Mutations in a nanobody against a PqqD family protein

The target is a PqqD family protein from Thermosulfurimonas marina, possibly only one domain of it.

Target sequence: MKLSRLAISDEGFVFDPETGNAYTVNETGLLVLKALREGKSPPEIAQALSEKYEISPGAALRDIEEFLEILRRYHLWEGKTDG

Starting nanobody, numbered sequentially along the chain: DVQLVESGGGLVQAGGSLRLSCAASGFTYDNYNDYWGRQAPGKGREWVSGITWNGNGTAYASSVKGRFTISRDNAKNTLYLQMNNLKPEDTALYYCVKVRLDEFLGIYRVDDFGYWGQGTQVTVSS

Folding the sequences together gives this model.
């Protein structure tokens, strides 16, 4: 799991010691990143987001899938989305 | 339209202090995380410190933790970096970066998405 190597602050600062890259995440991004690191599936995370932010589960899942594609582009995600 | 201008650099002896400023203008939103980065001659860019848009969080690279302090003054639209106990290894061009957090769910690589100033040179003599 590539996410386990990241140093993630509660304030949304993310550092990858392997590449030296720094990232910032917003509050929702931090929540999703932590949930992914805990091994939660995209549908589980989508449900949690839909309840917290009053967004449909389908819209939340689409947002999570886009987020994962960005992580993959940064080489922070392995391309699998199964739980 | 947007502009970031760094100042406060200069020549200083090891052990000395400098305070850098980054004046921002033309920014119409207030949801930017702010960063200081630096680049030494012949080296890649290195992030130094960050501060959240709401001021609730700060972060520092391990090489500067305990010596540098980031702060911001929203009334003056200005970002600061207080640098104490400077070392020759701190010699670099220092620049500020603003990264906007404008999506519901987002991750932003600072090198890709920031607005950048031109930088101010810090030279630490031994």
């Amino acid at each position: 799991m590539k996410l386990s190597r990241l140093a993630i602050s509660d304030e949304g600062f993310v550092f990858d010691p392997e590449t030296g890259n720094a990232y910032t995440v917003n509050e929702t991004g931090l929540l999703v990143l932590k949930a992914l690191r805990e091994g939660k599936s995209p549908p589980e995370i989508a449900q949690a987001l839909s309840e917290k932010y009053e967004i449909s589960p389908g819209a939340a899942l689409r947002d999570i899938e886009e987020f994962l594609e960005i992580l993959r582009r940064y080489h922070l995600w392995e391309g699998k989305t199964d739980g | 339209d947007v502009q970031l201008v760094e100042s406060g650099g200069g020549l200083v002896q090891a052990g000395g202090s400098l305070r850098l400023s980054c004046a921002a203008s033309g920014f119409t939103y207030d949801n930017y995380n702010d960063y200081w980065g630096r680049q030494a001659p012949g080296k890649g860019r290195e992030w130094v410190s960050g501060i959240t848009w709401n001021g609730n969080g700060t972060a520092y690279a391990s090489s500067v933790k305990g010596r540098f302090t980031i702060s911001r003054d929203n009334a003056k639209n200005t970002l600061y970096l207080q640098m104490n106990n400077l070392k020759p290894e701190d010699t670099a061009l220092y620049y500020c970066v603003k990264v906007r957090l404008d999506e519901f769910l987002g991750i932003y690589r600072v090198d890709d998405f920031g607005y950048w100033g031109q930088g101010t040179q810090v030279t630490v003599s031994s």

Both the structures and the outcomes here are computed, not measured: a model generates each interface, and its binding effect is predicted by scoring that model.

1. What happens when N56G and G57Q are made together in CDR2 of the starting nanobody? The modelled interface deteriorates, so the starting design remains the running best. Asn56 has no steady contact with the target, and Gly57 only grazes the target's Glu11 and Phe13. In the variant, neither Gly56 nor Gln57 is placed with confidence. Perhaps the bulkier, polar glutamine fits poorly beside Phe13, but the two mutations are not separated here.

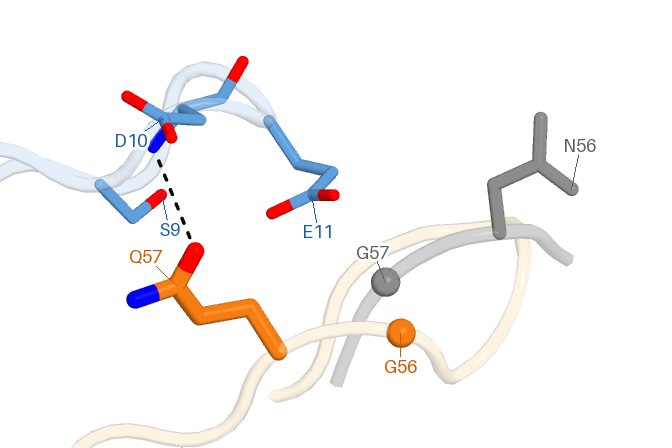
Close-up of N56G and G57Q, with the old side chains gray, the new ones orange and the target's Ser9, Asp10 and Glu11 blue. Only one of the repeated predictions is pictured each time, with dashes for its possible hydrogen bonds; only those that persist from model to model count as bonds in the text.

2. Does G50K, also in CDR2, suit this surface? The modelled interface is worse with it, and the running best stays unchanged. Gly50 has no side chain and makes only slight contact with the target's Phe13. Lysine brings a long, charged chain to the same spot, and the model cannot settle where it goes. A likely reason is that there is little room for such a chain, and an aromatic neighbor offers its charge no obvious partner.

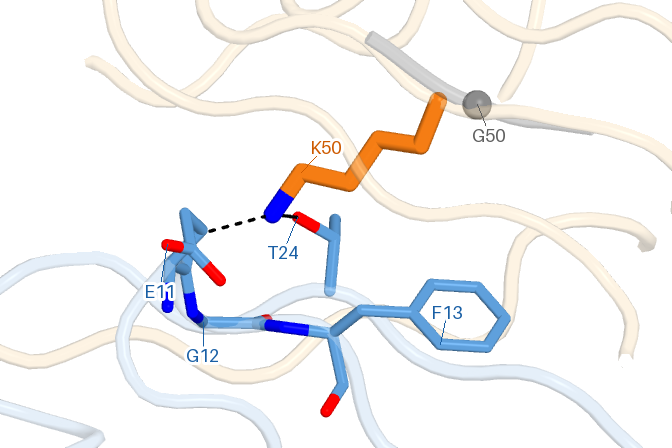
Close-up of G50K, with the target's Glu11, Gly12, Phe13 and Thr24.

3. How does the interface respond to V110R, near the end of the long CDR3 loop? It deteriorates in the model, and the variant is set aside. Val110 pairs backbone to backbone with the target's Ala22, while its side chain rests against Ala22 and Tyr23. With arginine, the residue no longer has a confident position, so none of those contacts can be relied on. The inference is that a large, charged side chain is a poor replacement for a small, greasy one here.

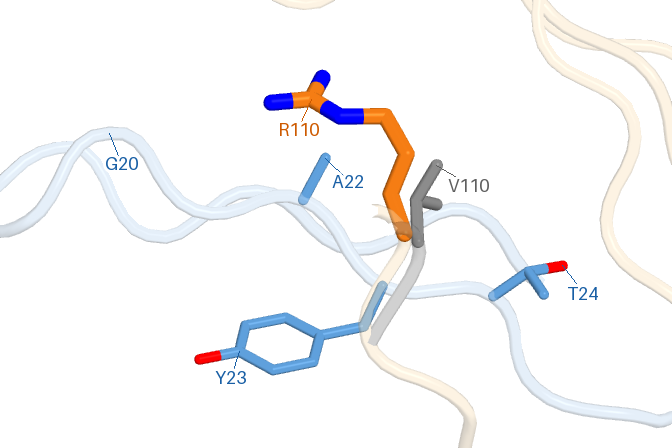
Close-up of V110R, with the target's Gly20, Ala22, Tyr23 and Thr24.

4. And N33R, in CDR1? Here the modelled interface improves, and the variant becomes the running best. Asn33 makes a single hydrogen bond, to the target's Thr24. Arg33 keeps a bond to Thr24, adds side-chain hydrogen bonds to the backbone of Glu11 and Val25, and lies against Phe13. One backbone pairing, between the binder's Gly106 and the target's Asn26, drops out of the model. Arginine's length and its several hydrogen-bonding groups probably explain the wider reach.

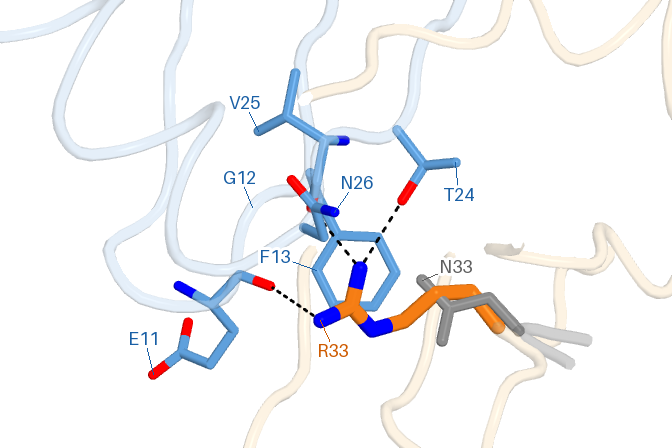
Close-up of N33R, with the target's Glu11, Gly12, Phe13, Thr24, Val25 and Asn26.

5. With Arg33 in place, what does G106I do in CDR3? Very little: the modelled interface holds level, and the mutation is not carried forward. Gly106 bonds through its backbone to the target's Asn26. Ile106 keeps that bond and adds side-chain contact with Asn26, while Arg33 gains a bond to the backbone of Gly12. Against this, the binder's Leu101 loses its contact with Asn26, and Ile107 loses Leu71. Gains and losses may simply offset each other.

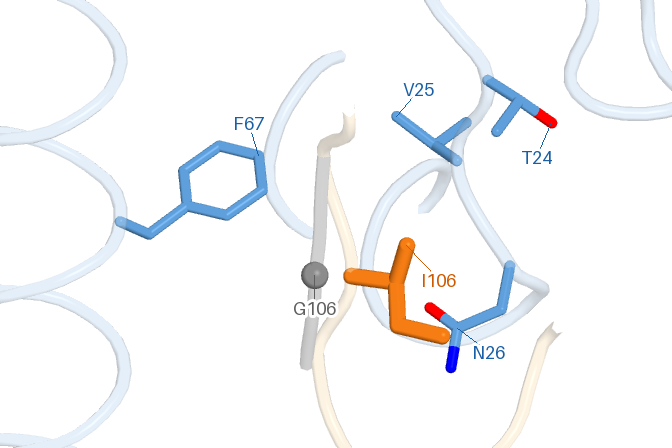
Close-up of G106I, with the target's Thr24, Val25, Asn26 and Phe67.

6. What if G50D in CDR2 is combined with F104Y in CDR3? The modelled interface deteriorates sharply, and the running best stands. Phe104 is well anchored: its backbone bonds to the target's Asn26 and Thr28, and its ring sits against Thr28, Tyr53 and Ile55. In the variant, neither Tyr104 nor Asp50 has a trustworthy position. The added hydroxyl may be unwelcome in a largely greasy contact, but Asp50 brings a charge of its own, and the pair cannot be untangled.

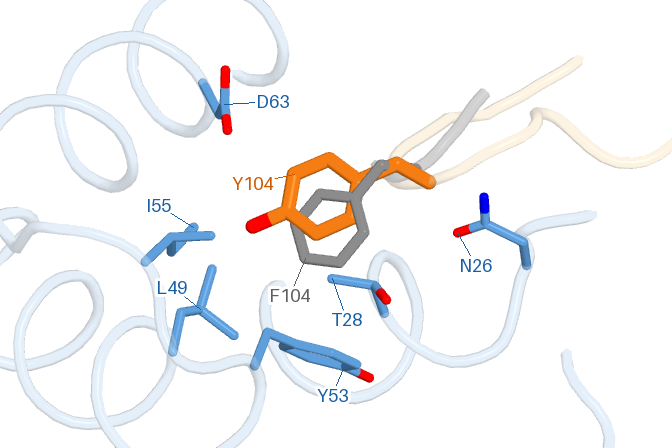
Close-up of F104Y, with the target's Asn26, Thr28, Leu49, Tyr53, Ile55 and Asp63.

7. Can L105V, a small trim in CDR3, be tolerated? The modelled interface is worse for it, and leucine stays in the running best. Leu105 touches the target's Thr28, Val32, Asp63, Ile64 and Phe67. Val105 still reaches Thr28, Val32 and Phe67, but loses Asp63 and Ile64. Both side chains are greasy, so the difference is probably one of size: valine is shorter and covers less of the target's helical surface.

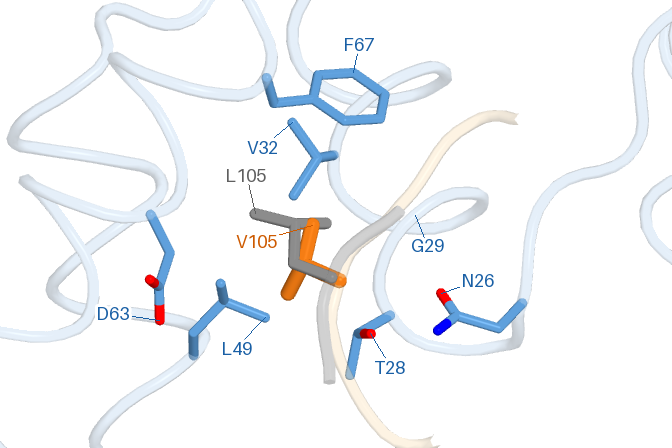
Close-up of L105V, with the target's Asn26, Thr28, Gly29, Val32, Leu49, Asp63 and Phe67.

8. What does G106I do when E103G, also in CDR3, accompanies it? The modelled interface improves, and this double variant becomes the running best. Residue 103 bonds through its backbone to the target's Asn26 both before and after, so glycine gives up no listed contact. Ile106 again keeps its backbone bond to Asn26 and adds side-chain contact there, while Ile107 again loses Leu71. G106I alone left the prediction level, so the gain depends on E103G, alone or in partnership. The contacts don't show why, though removing an acidic side chain that contacts nothing may help.

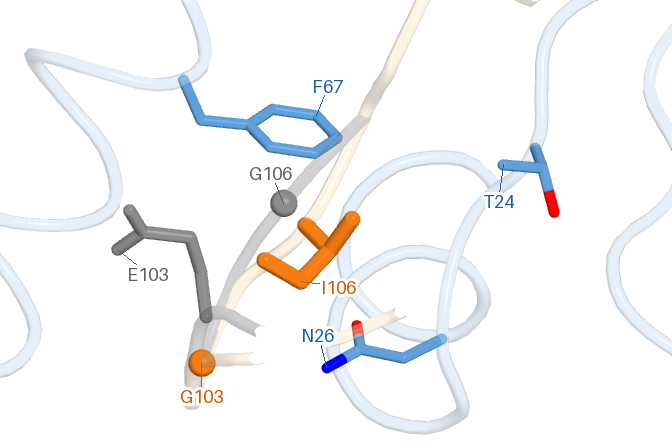
Close-up of E103G and G106I, with the target's Thr24, Asn26 and Phe67.

9. Would Y35P work in CDR1? In the model the interface deteriorates badly, and Tyr35 is retained. Tyr35 lies against the target's Phe13 and hydrogen-bonds to Thr24. Pro35 has no confident placement, and both contacts disappear. Proline has neither an aromatic ring nor a hydroxyl, so it can replace neither part of tyrosine's role; its rigid backbone may also disturb the surrounding strand or loop.

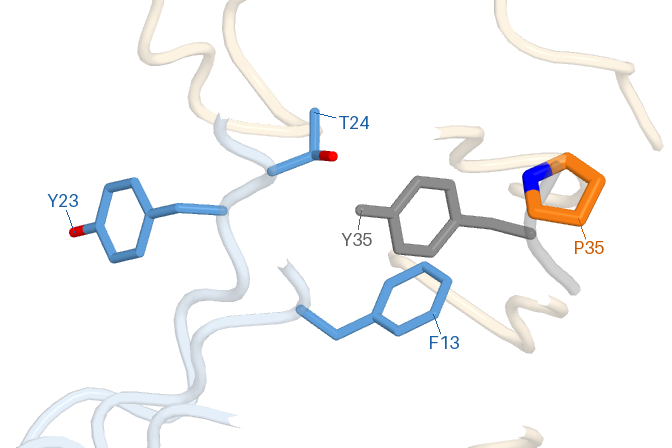
Close-up of Y35P, with the target's Phe13, Tyr23 and Thr24.

10. Does I51V in CDR2 matter? Hardly: the modelled interface is essentially unchanged, and the running best keeps isoleucine. Ile51 has only marginal contact with the target's Phe13, and Val51 has the same. The two side chains are alike in character and differ by one carbon, so a near-identical prediction is what such a peripheral position would suggest.

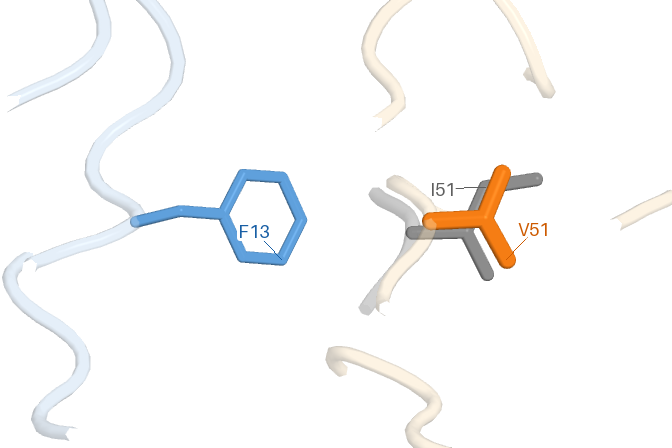
Close-up of I51V, with the target's Phe13.

11. Position 110 comes up again, this time as V110L: how does it fare? The modelled interface neither gains nor loses appreciably, and valine stays. Leu110 preserves the backbone pairing with the target's Ala22 and still touches Ala22, but trades contact with Tyr23 for contact with Thr24. Leucine is greasy like valine and only a little larger, which probably explains why it is accepted where arginine was not.

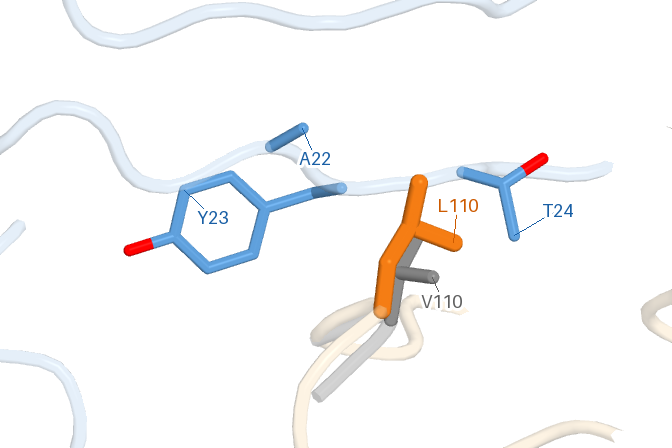
Close-up of V110L, with the target's Ala22, Tyr23 and Thr24.

12. What is lost if Y108L removes an aromatic ring from CDR3? Nothing much, by the prediction: the interface stays about even, and the running best is not replaced. In the running best, Tyr108 is held by backbone pairing with the target's Thr24, and no side-chain contact is listed. Leu108 keeps that pairing, and Ile106 gains a backbone pairing with Asn26. Because the lasting contact belongs to the backbone, the side chain seems to have some freedom.

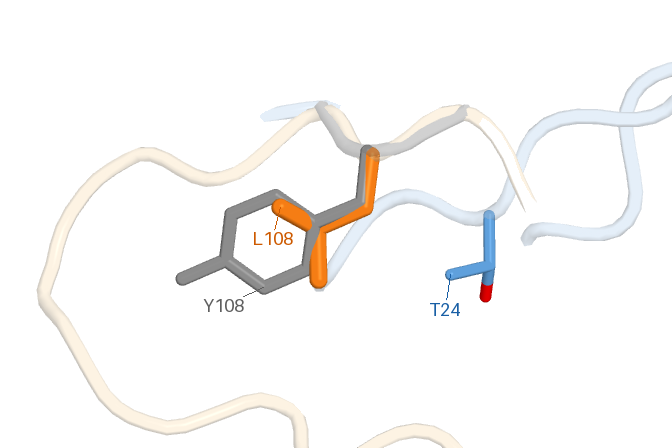
Close-up of Y108L, with the target's Thr24.

13. How about T58V, in CDR2? The modelled interface again shows no real change, and threonine is kept. Thr58 and Val58 both make only faint contact with the target's Phe13. Nearby, the binder's Thr52 loses its contact with Glu11, with no clear effect on the outcome. The two side chains are close in size, so exchanging a hydroxyl for a methyl group at this margin probably counts for little.

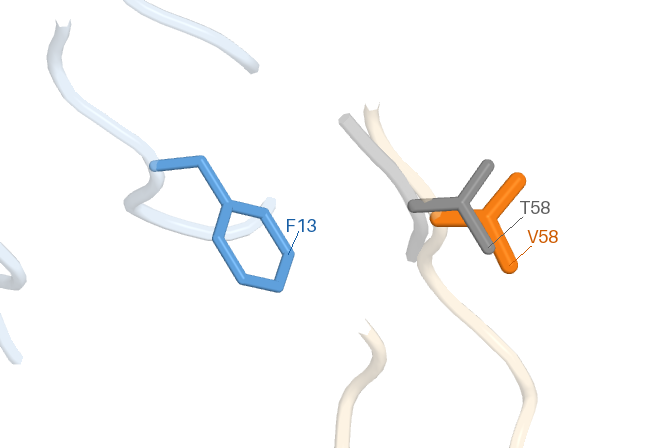
Close-up of T58V, with the target's Phe13.

14. What does R109P do in CDR3? The modelled interface improves, and the variant becomes the running best. Arg109 lies against the target's Asn21, Tyr23 and Tyr74. Pro109 gives up Asn21, keeps both tyrosines and adds Ile70, while Arg33 gains contact with Thr24. A compact, greasy residue plausibly suits a patch of two aromatic rings and an isoleucine better than a long, charged one.

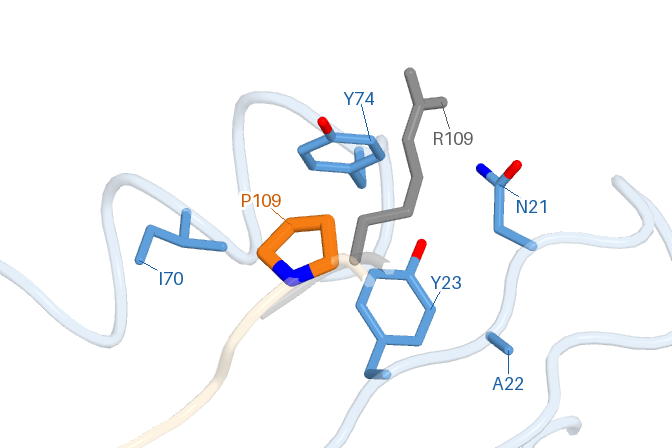
Close-up of R109P, with the target's Asn21, Ala22, Tyr23, Ile70 and Tyr74.

15. Is L101M a fair exchange in CDR3? The modelled interface deteriorates, and Leu101 stays. The contacts give no clear explanation. Met101 keeps leucine's contact with the target's Thr24 and adds Asn26, and Tyr108 also comes to touch Thr24. Arg33, however, loses its bond to the backbone of Gly12 and exchanges its packing against Thr24 for a hydrogen bond. That disturbance may contribute, but it is no proof of the cause.

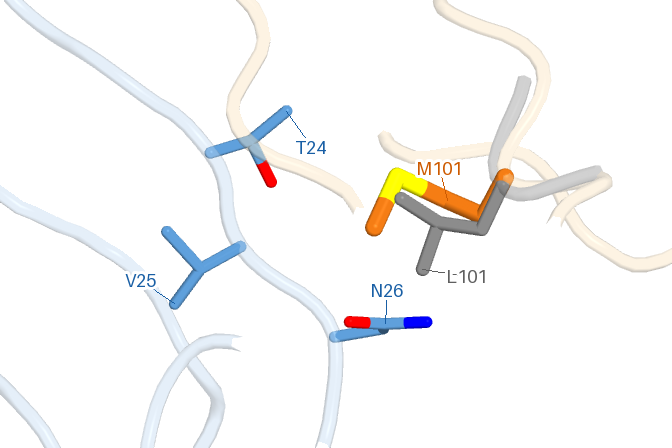
Close-up of L101M, with the target's Thr24, Val25 and Asn26.

16. Finally, what does R33S do to the CDR1 arginine? The modelled interface becomes far worse, and Arg33 is kept. Arg33 bonds to the backbone of the target's Glu11, Gly12 and Val25 and lies against Phe13 and Thr24. Ser33 retains only a faint touch on Thr24, and Tyr35 loses its hydrogen bond to Thr24 as well. Serine is polar but probably too short to span these contacts.

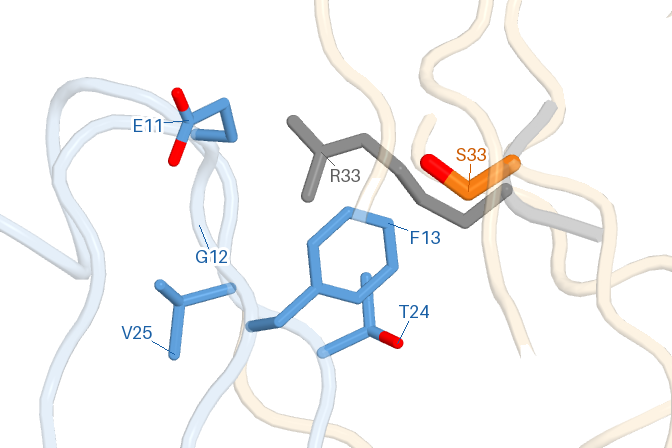
Close-up of R33S, with the target's Glu11, Gly12, Phe13, Thr24 and Val25.

The overall best is therefore the variant from the fourteenth question, carrying N33R, E103G, G106I and R109P. It is predicted to be far better than the start, though confidence in its modelled interface is only moderate.

Final sequence: DVQLVESGGGLVQAGGSLRLSCAASGFTYDNYRDYWGRQAPGKGREWVSGITWNGNGTAYASSVKGRFTISRDNAKNTLYLQMNNLKPEDTALYYCVKVRLDGFLIIYPVDDFGYWGQGTQVTVSS

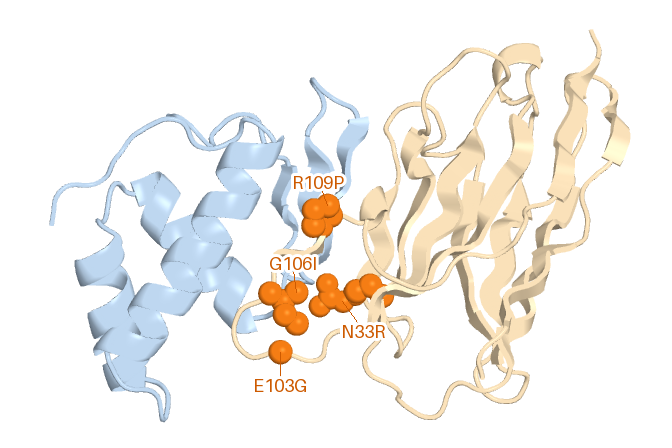
The whole final complex, with the target pale blue, the binder pale orange and the side chains that differ from the start shown as orange spheres.

What does this target want from a binder? The predictions favor a long, hydrogen-bonding arginine at 33, reaching the backbone around Glu11, Gly12 and Val25; asparagine does less well there, and serine much worse. They favor Tyr35 over proline beside Phe13 and Thr24. In CDR3, they favor leucine at 105, where valine falls short, and at 101, where methionine does worse for unclear reasons. Position 110 wants a modest greasy side chain, valine or leucine, and not arginine. Proline beats arginine at 109, against Tyr23, Ile70 and Tyr74. Gly103 with Ile106 helps as a pair, while Ile106 alone does not. Phe104 looks well suited to its pocket, but its one replacement came together with G50D, so that lesson stays tentative. Gly50 is best left alone: lysine hurts there, and aspartate was tried only in that same pair. Positions 51, 58 and 108 tolerate the single changes tried. Above all, avoid charge or bulk where the contact is small and greasy, and avoid shortening the side chains that reach furthest.